The target was a DUF3244 domain-containing protein from Phocaeicola faecicola, or possibly one domain of it. Its site combined a largely hydrophobic N-terminal helix, the loop that follows, and several neighbouring strands.

Target sequence: MKKQVLFSLLFSLLTLISADAQTFFTIENNWKNTSNKDRNSPLLSIEKGQLTISSDKTIEGLCIKIKDTTGHLISQEEICLAANSPHLIPTETLSPGKYLVEIRKGDNYILGYLEK

Starting binder, a 94-residue minibinder: SRLERLRESQEELQEWSKMLKKVVKKMKKVVEKGEISEKDTDELIDMLEDLLKKRDNILEEYGGANVEAFFKYMYENYAKEYVLKLMALIIAQN

This is the structural model for those sequences.
Amino acid sequence: MKKQVLFSLLFSLLTLISADAQTFFTIENNWKNTSNKDRNSPLLSIEKGQLTISSDKTIEGLCIKIKDTTGHLISQEEICLAANSPHLIPTETLSPGKYLVEIRKGDNYILGYLEK
Amino acid sequence: SRLERLRESQEELQEWSKMLKKVVKKMKKVVEKGEISEKDTDELIDMLEDLLKKRDNILEEYGGANVEAFFKYMYENYAKEYVLKLMALIIAQN
């Protein structure tokens, strides 16, 4: 029965995935670009617990905000992100928990999720 | 390169999130209607098959803790409510 197939597909979405350690991913990328490869947007990544942001292009006036999940602002910085020169976003003083990382210039923004 | 591969995975995850939001929008409409038709069923099957196939491909190609955490986050924050409500609706119609 097709409804049984639908139920099975819905059940497949319920698969639980355990987080092992500190994780970071992009929730939303609303950065306008000039190519299909999203070349204008900065790239956030985490390695060995260090969150970095980089870009192929220099971005002046880049605002970086870290908030908790209730929306409370934890930290804010404004930088000039030089092309191909990664910037370290300070996270070492953050207690274990869940955080939103917002990267913004004007109407362009990226929203990331950090679980420490 | 490592950065290019990371950028590619983030692009695939963003495409997947857009697919998820479309499926959830359809689920929400069906749940709010209070009944599920054969047409609704066919449409949701097609959308979910595409969604799950792309998820599996992303996990195979780019899998790791961050990608797994992304899928968990997206399900819990965007899909869970309507998946559960739709499952309940299907059961109630039987």

The binder's first helix lay mainly against the target's strands, its second ran along the target's helix, and its third reached both regions. All structures and outcomes described here were computed, and none was measured in an experiment. Each candidate was made from the current lead, initially the starting binder, and compared with it.

## Candidate 1: Q14K and M87L

Together, Q14K and M87L were predicted to impair binding. Binder Gln14 had hydrogen-bonded to the backbone of target Thr26 and Asn29, whereas lysine only grazed Asn29. In the third helix, Met87 had reached target Phe7, Leu10, Phe11 and Leu14, but the shorter leucine kept only Phe7 and Leu10. Either loss could have been responsible, and neither mutation was kept.

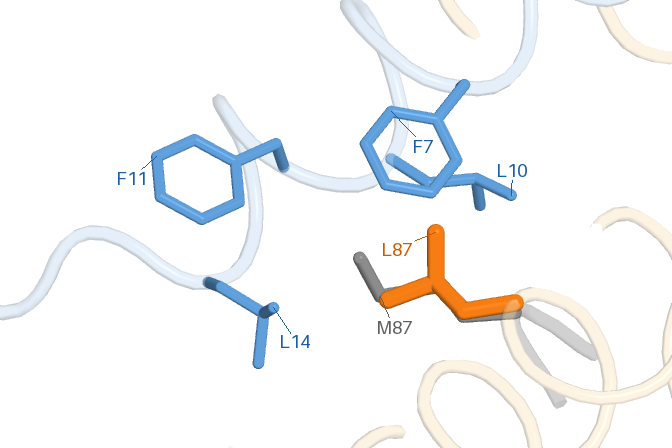
M87L beside target Phe7, Leu10, Phe11 and Leu14, with the old side chain in gray, the new one in orange and target residues in blue. These views use one predicted model apiece and draw its polar contacts as dashes; only those that persist from model to model count as bonds in the text.

## Candidate 2: L13Y and Y75W

Computed binding went up with L13Y and Y75W. Binder Leu13, in the first helix, had made no consistent contact, while tyrosine lay against target Phe25 and hydrogen-bonded to the backbone of Thr26. Binder Trp75 covered target Leu13 and Leu14, as tyrosine had. The new strand contacts offered a plausible explanation, although the larger tryptophan ring may also have helped. Both mutations entered the current lead.

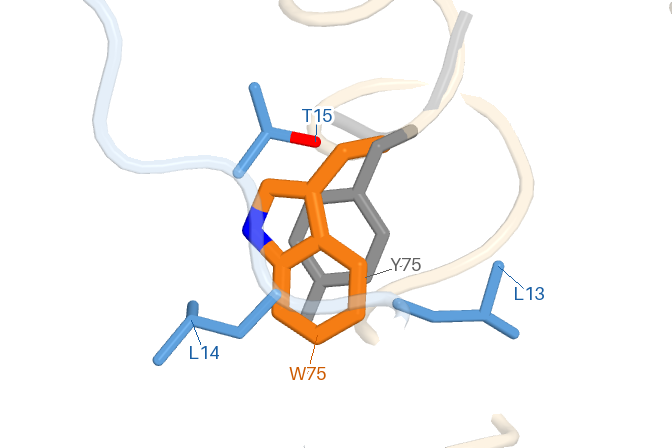
Y75W with target Leu13, Leu14 and Thr15.

## Candidate 3: A69M

A69M was predicted to impair binding severely. Binder Ala69, in the third helix, had sat against target Thr23 and Phe25, and with methionine there the complex could not be modelled reliably. The longer side chain may have been hard to accommodate in this particular sequence, but no contacts were available to check that. The lead was unchanged.

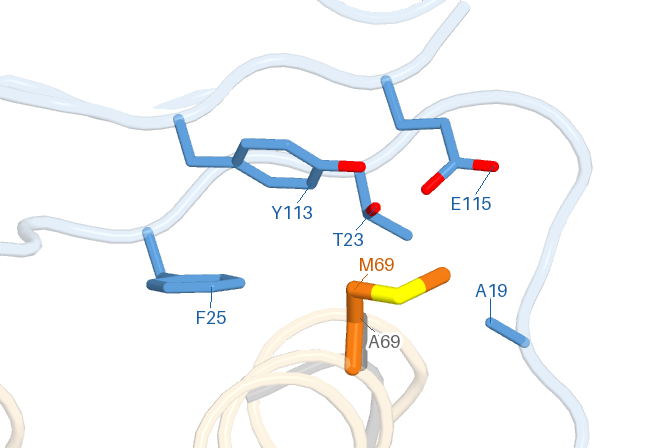
A69M near target Ala19, Thr23, Phe25, Tyr113 and Glu115.

## Candidate 4: A65L, A69E and I90E

With A65L, A69E and I90E, computed binding went down sharply, and no dependable binding arrangement emerged. In the lead, binder Ala65 had skimmed target Thr23, Ala69 had met Thr23 and Phe25, and Ile90 had rested on Lys3 and Leu6. Placing carboxylates beside nonpolar groups can be costly because they must shed water, but the individual effects could not be separated. All three were discarded.

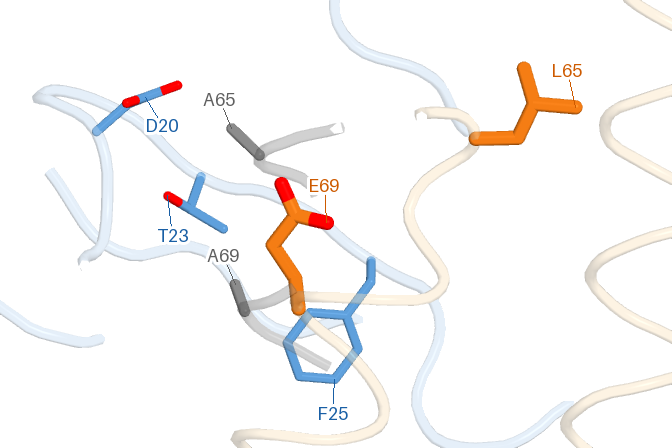
A69E and A65L with target Asp20, Thr23 and Phe25.

## Candidate 5: N66E, Y73F and W75F

The combination of N66E, Y73F and W75F was predicted to impair binding greatly. Binder Asn66 had hydrogen-bonded to the backbone of target Phe24, whereas glutamate lost that bond and lay against Phe25. Both new phenylalanines kept their predecessors' partners.

Elsewhere, binder Leu84 gained target Leu14, but binder Leu6, Tyr13 and Leu48 lost touch with target Ser45, Phe25 and Leu13, respectively. The missing hydrogen bond was a reasonable suspect, though not an isolated one, and the candidate was dropped.

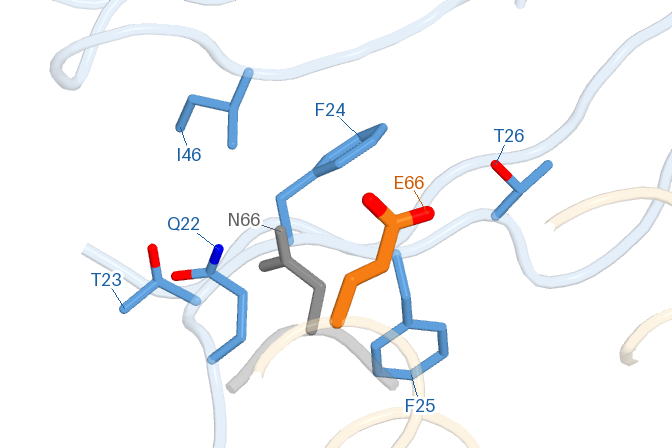
N66E among target Gln22, Thr23, Phe24, Phe25, Thr26 and Ile46.

## Candidate 6: E11D and A65H

Computed binding went down steeply with E11D and A65H, leaving the binder's placement uncertain. Binder Glu11 had formed a salt bridge with target Arg39, which the shorter aspartate might have struggled to reach. Histidine also added bulk where binder Ala65 had only brushed target Thr23. Either change could have mattered, and neither was retained.

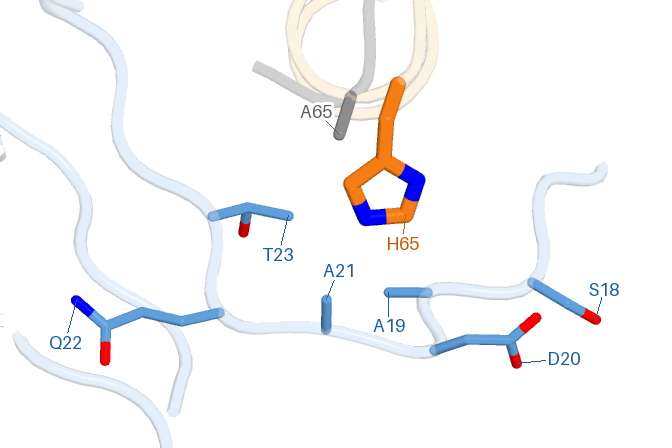
A65H beside the target stretch from Ser18 to Thr23.

## Candidate 7: I90V

I90V left computed binding essentially unchanged. Near the binder's C-terminus, Ile90 had touched target Lys3 and Leu6, and valine, one carbon smaller, kept only Lys3. The contact with Leu6 therefore seemed dispensable. With nothing gained, the current lead kept isoleucine.

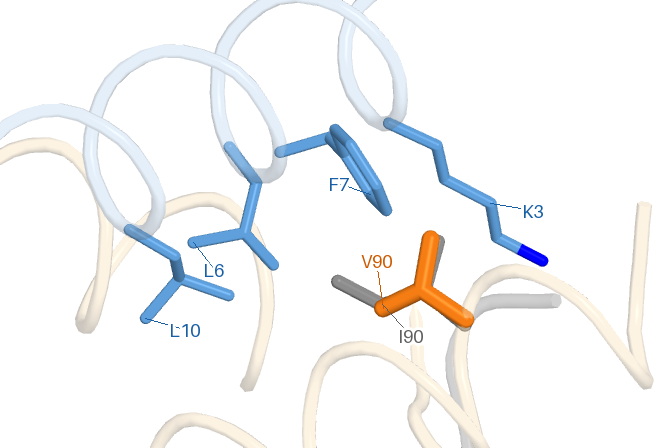
I90V with target Lys3, Leu6, Phe7 and Leu10.

## Candidate 8: N66F, E68D and F71L

N66F, E68D and F71L were predicted to impair binding heavily, and yielded no trustworthy complex. In the lead, binder Glu68 had no stable partner and Phe71 merely skirted target Thr15. Asn66 had the clearest role, since phenylalanine's side chain could not reproduce its hydrogen bond to the backbone of target Phe24. Suspicion again fell on position 66, without proof, and the set was rejected.

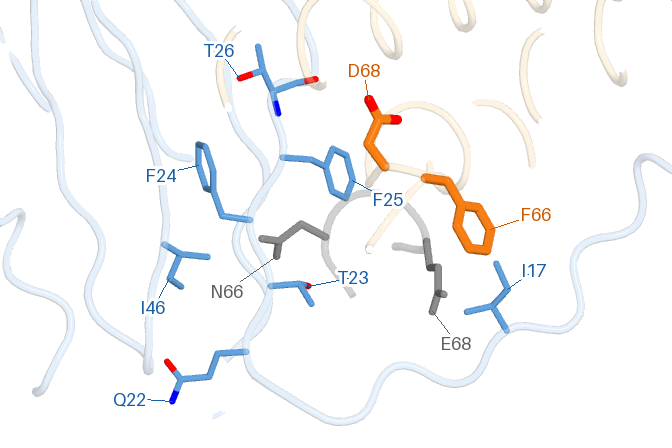
N66F and E68D, with the variant overlaid on the earlier design's pose, near target Ile17, Thr23, Phe24 and Phe25.

## Candidate 9: R55N

On its own, R55N sent computed binding far down. Binder Arg55, in the second helix, had hydrogen-bonded to the backbone of target Ser12, near the end of the target's helix. The variant could not be placed with confidence. Asparagine can also donate hydrogen bonds, but probably lacked the reach, so arginine stayed.

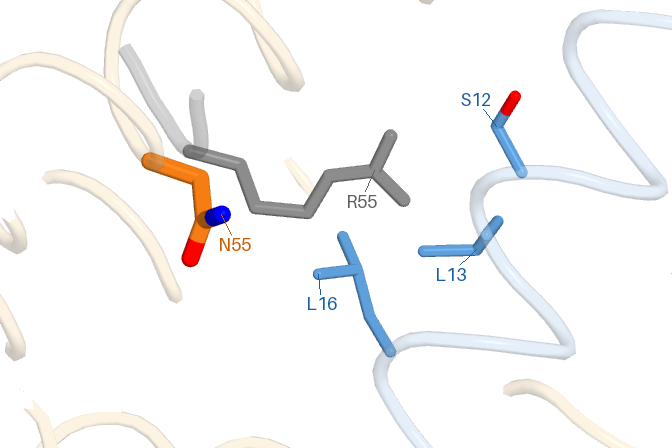
R55N near target Ser12, Leu13 and Leu16.

## Candidate 10: Q14M

Q14M was predicted to improve binding. In the current lead, binder Gln14 had hydrogen-bonded to the backbone of target Thr26. Methionine gave up that bond and instead lay along Thr26, Ile27 and Glu28. A flexible, uncharged side chain covering more of the strand apparently outweighed the polar contact, a fit that lysine had not shown earlier. Met14 was carried forward.

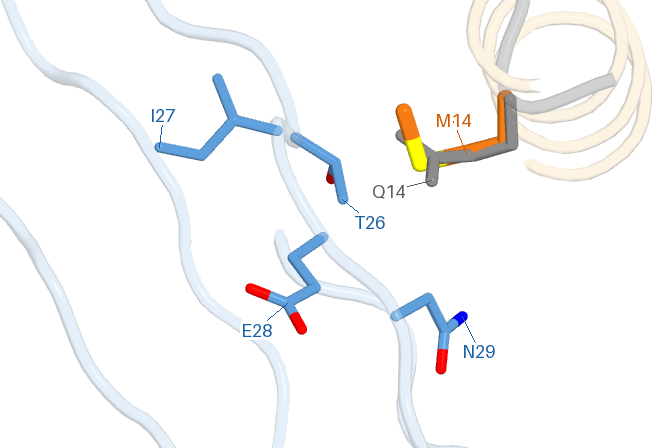
Q14M along target Thr26, Ile27, Glu28 and Asn29.

## Candidate 11: Y13F and M14E

Pairing Y13F with M14E drove computed binding down sharply, with no reliable structure for the complex. Phenylalanine lacked the hydroxyl that presumably bonded binder Tyr13 to the backbone of target Thr26. Glutamate replaced the nonpolar Met14 with a negative charge close to target Glu28. Both changes were plausibly harmful, and neither was adopted.

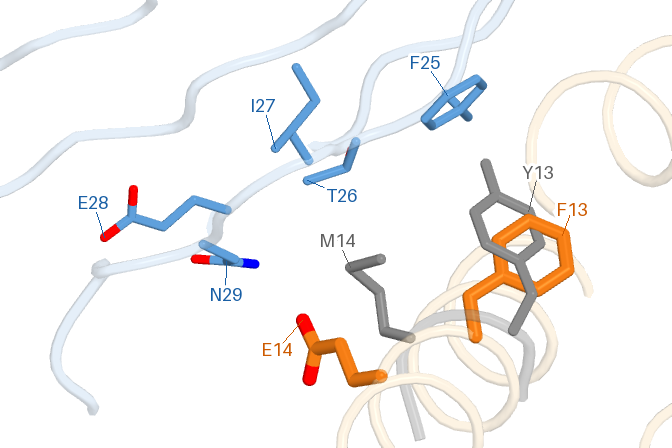
M14E and Y13F beside the target strand from Phe25 to Asn29.

## Candidate 12: I45L and A65E

I45L and A65E were predicted to impair binding. Binder Ile45, in the second helix, had fitted against target Lys2, Val5, Leu6 and Leu9, but the differently branched leucine missed Leu9. Binder Glu65 made only glancing contact with target Ala21, Gln22 and Thr23.

Binder Glu49 also lost target Leu9, and binder Gln10 traded its hydrogen bond to the backbone of target Leu44 for contact with Thr26. Poorer coverage of Leu9 may have contributed, though the mutations were not tested apart. The lead stood.

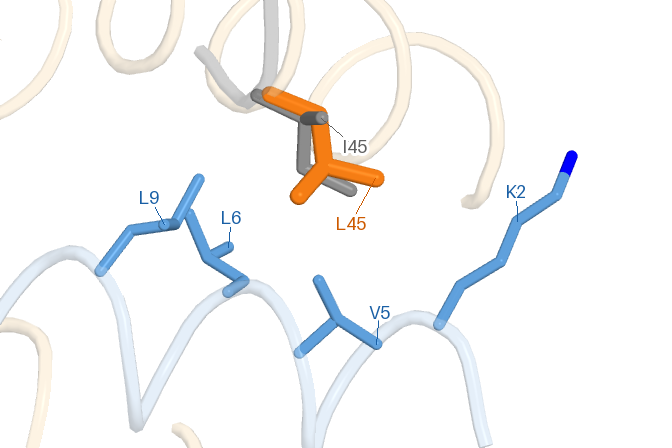
I45L against target Lys2, Val5, Leu6 and Leu9.

## Candidate 13: D42E

Computed binding held about level with D42E. Like aspartate, glutamate at this second-helix position formed a salt bridge with target Lys2, and binder Trp75 additionally picked up target Thr15. The flexible lysine seemed able to meet an acid of either length. Asp42 remained in the lead.

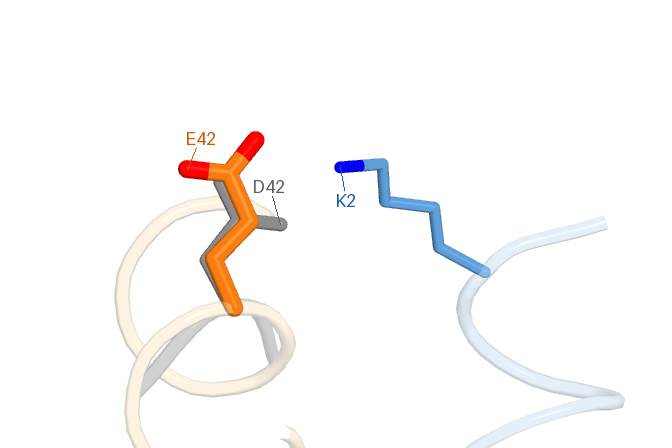
D42E with target Lys2.

## Candidate 14: E68A, A69M and I90V

With E68A, A69M and I90V, computed binding went up. Binder Met69 kept alanine's contacts with target Thr23 and Phe25 and extended to Ile17, Ser18 and Ala19 in the loop. Binder position 68 stayed marginal, shifting from target Thr15 to Ile17, while position 90 moved from target Leu6 to Lys3. Elsewhere, binder Met14 reached target Asn29, Trp75 gained Thr15, and Lys72 hydrogen-bonded to the backbone of Ile17.

A69M alone had been strongly unfavorable in an earlier lead, so its effect appeared to depend on context. Trimming the neighbouring Glu68 may have let the loop settle around methionine, but Val90 and the previously adopted Met14 also distinguished the two candidates. All three mutations joined the current lead.

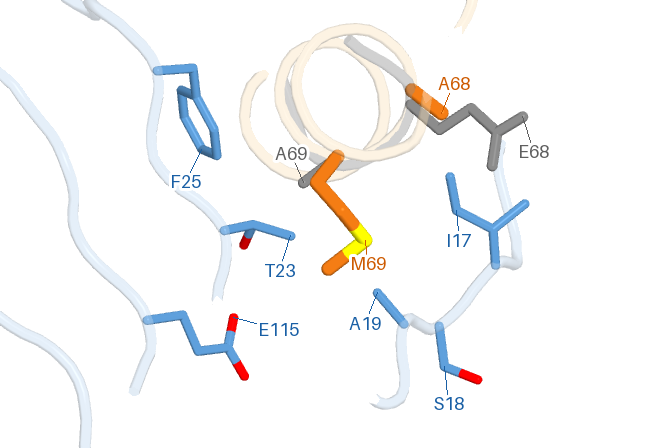
A69M and E68A with target Ile17, Ser18, Ala19, Thr23, Phe25 and Glu115.

## Candidate 15: N66E

N66E by itself was predicted to impair binding drastically, and left no credible binding geometry. Binder Asn66 had both touched target Phe24 and hydrogen-bonded to its backbone. Glutamate is longer, charged and unable to donate that kind of side-chain hydrogen bond. This isolated test supported the suspicion raised by earlier replacements at the position, and asparagine was kept.

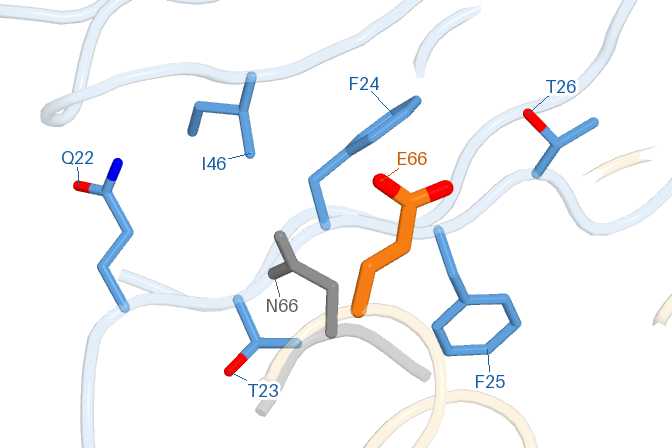
N66E near target Thr23, Phe24, Phe25 and Thr26.

## Candidate 16: L51A

Computed binding went far down with L51A, and the binder's position became uncertain. Binder Leu51, in the second helix, had pressed against target Leu13. Alanine probably left a gap in this hydrophobic patch, and may also have loosened the binder's own core. The mutation was set aside.

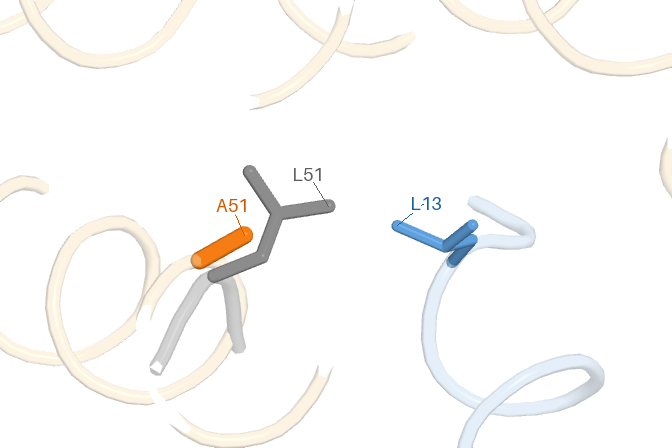
L51A beside target Leu13.

## Candidate 17: L52V

L52V made little difference to computed binding. Binder Leu52 had sat snugly against target Leu9, Ser12 and Leu13, which valine only brushed. Binder Lys72 gained target Thr15 and Val90 gained Phe7, while binder Thr41 lost target Leu6 and Trp75 lost Thr15. These shifts did not clearly explain why the looser fit was tolerated. The lead retained leucine.

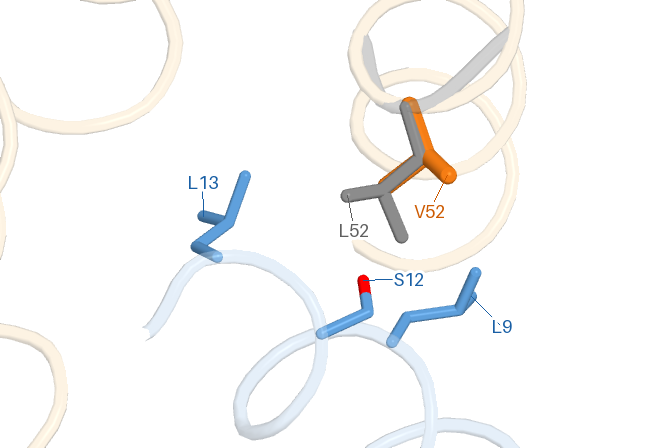
L52V with target Leu9, Ser12 and Leu13.

## The resulting design

Candidate 14 was the best overall, carrying L13Y, Q14M, E68A, A69M, Y75W and I90V. It was predicted to bind far better than the starting design, with a confidently modelled interface.

Final sequence: SRLERLRESQEEYMEWSKMLKKVVKKMKKVVEKGEISEKDTDELIDMLEDLLKKRDNILEEYGGANVAMFFKYMWENYAKEYVLKLMALVIAQN

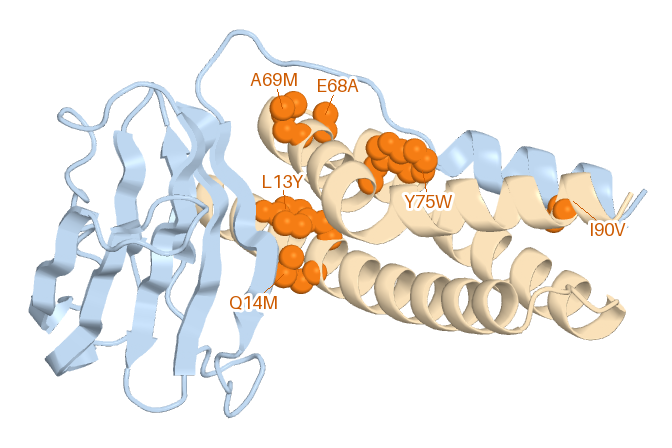
The whole final complex, with the target in pale blue, the binder in pale orange and side chains that differ from the start as orange spheres.

## What the predictions favored

Along the target's helix, the predictions favored broad hydrophobic coverage. Binder Ile45, Leu48, Leu51, Trp75 and Met87 supplied much of it, with the clearest evidence for retaining bulk at position 51. Valine was tolerated at binder positions 52 and 90, and either acid at position 42 could pair with target Lys2.

At the strand and loop, they favored binder Tyr13 against target Phe25 and Thr26, an uncharged methionine at position 14, and aromatic Phe70 and Tyr73 around target Phe25. Binder Met69 bridged strand and loop, but was favorable only in a sequence that also held Ala68, Met14 and Val90.

The predictions also favored preserving hydrogen bonds to the target's backbone, from binder Asn66 to target Phe24 and from binder Arg55 to target Ser12. The clearest changes to avoid were glutamate at 66, asparagine at 55 and alanine at 51. Charges at binder position 14 and larger residues at 65 also accompanied poorer computed binding, although always alongside other mutations.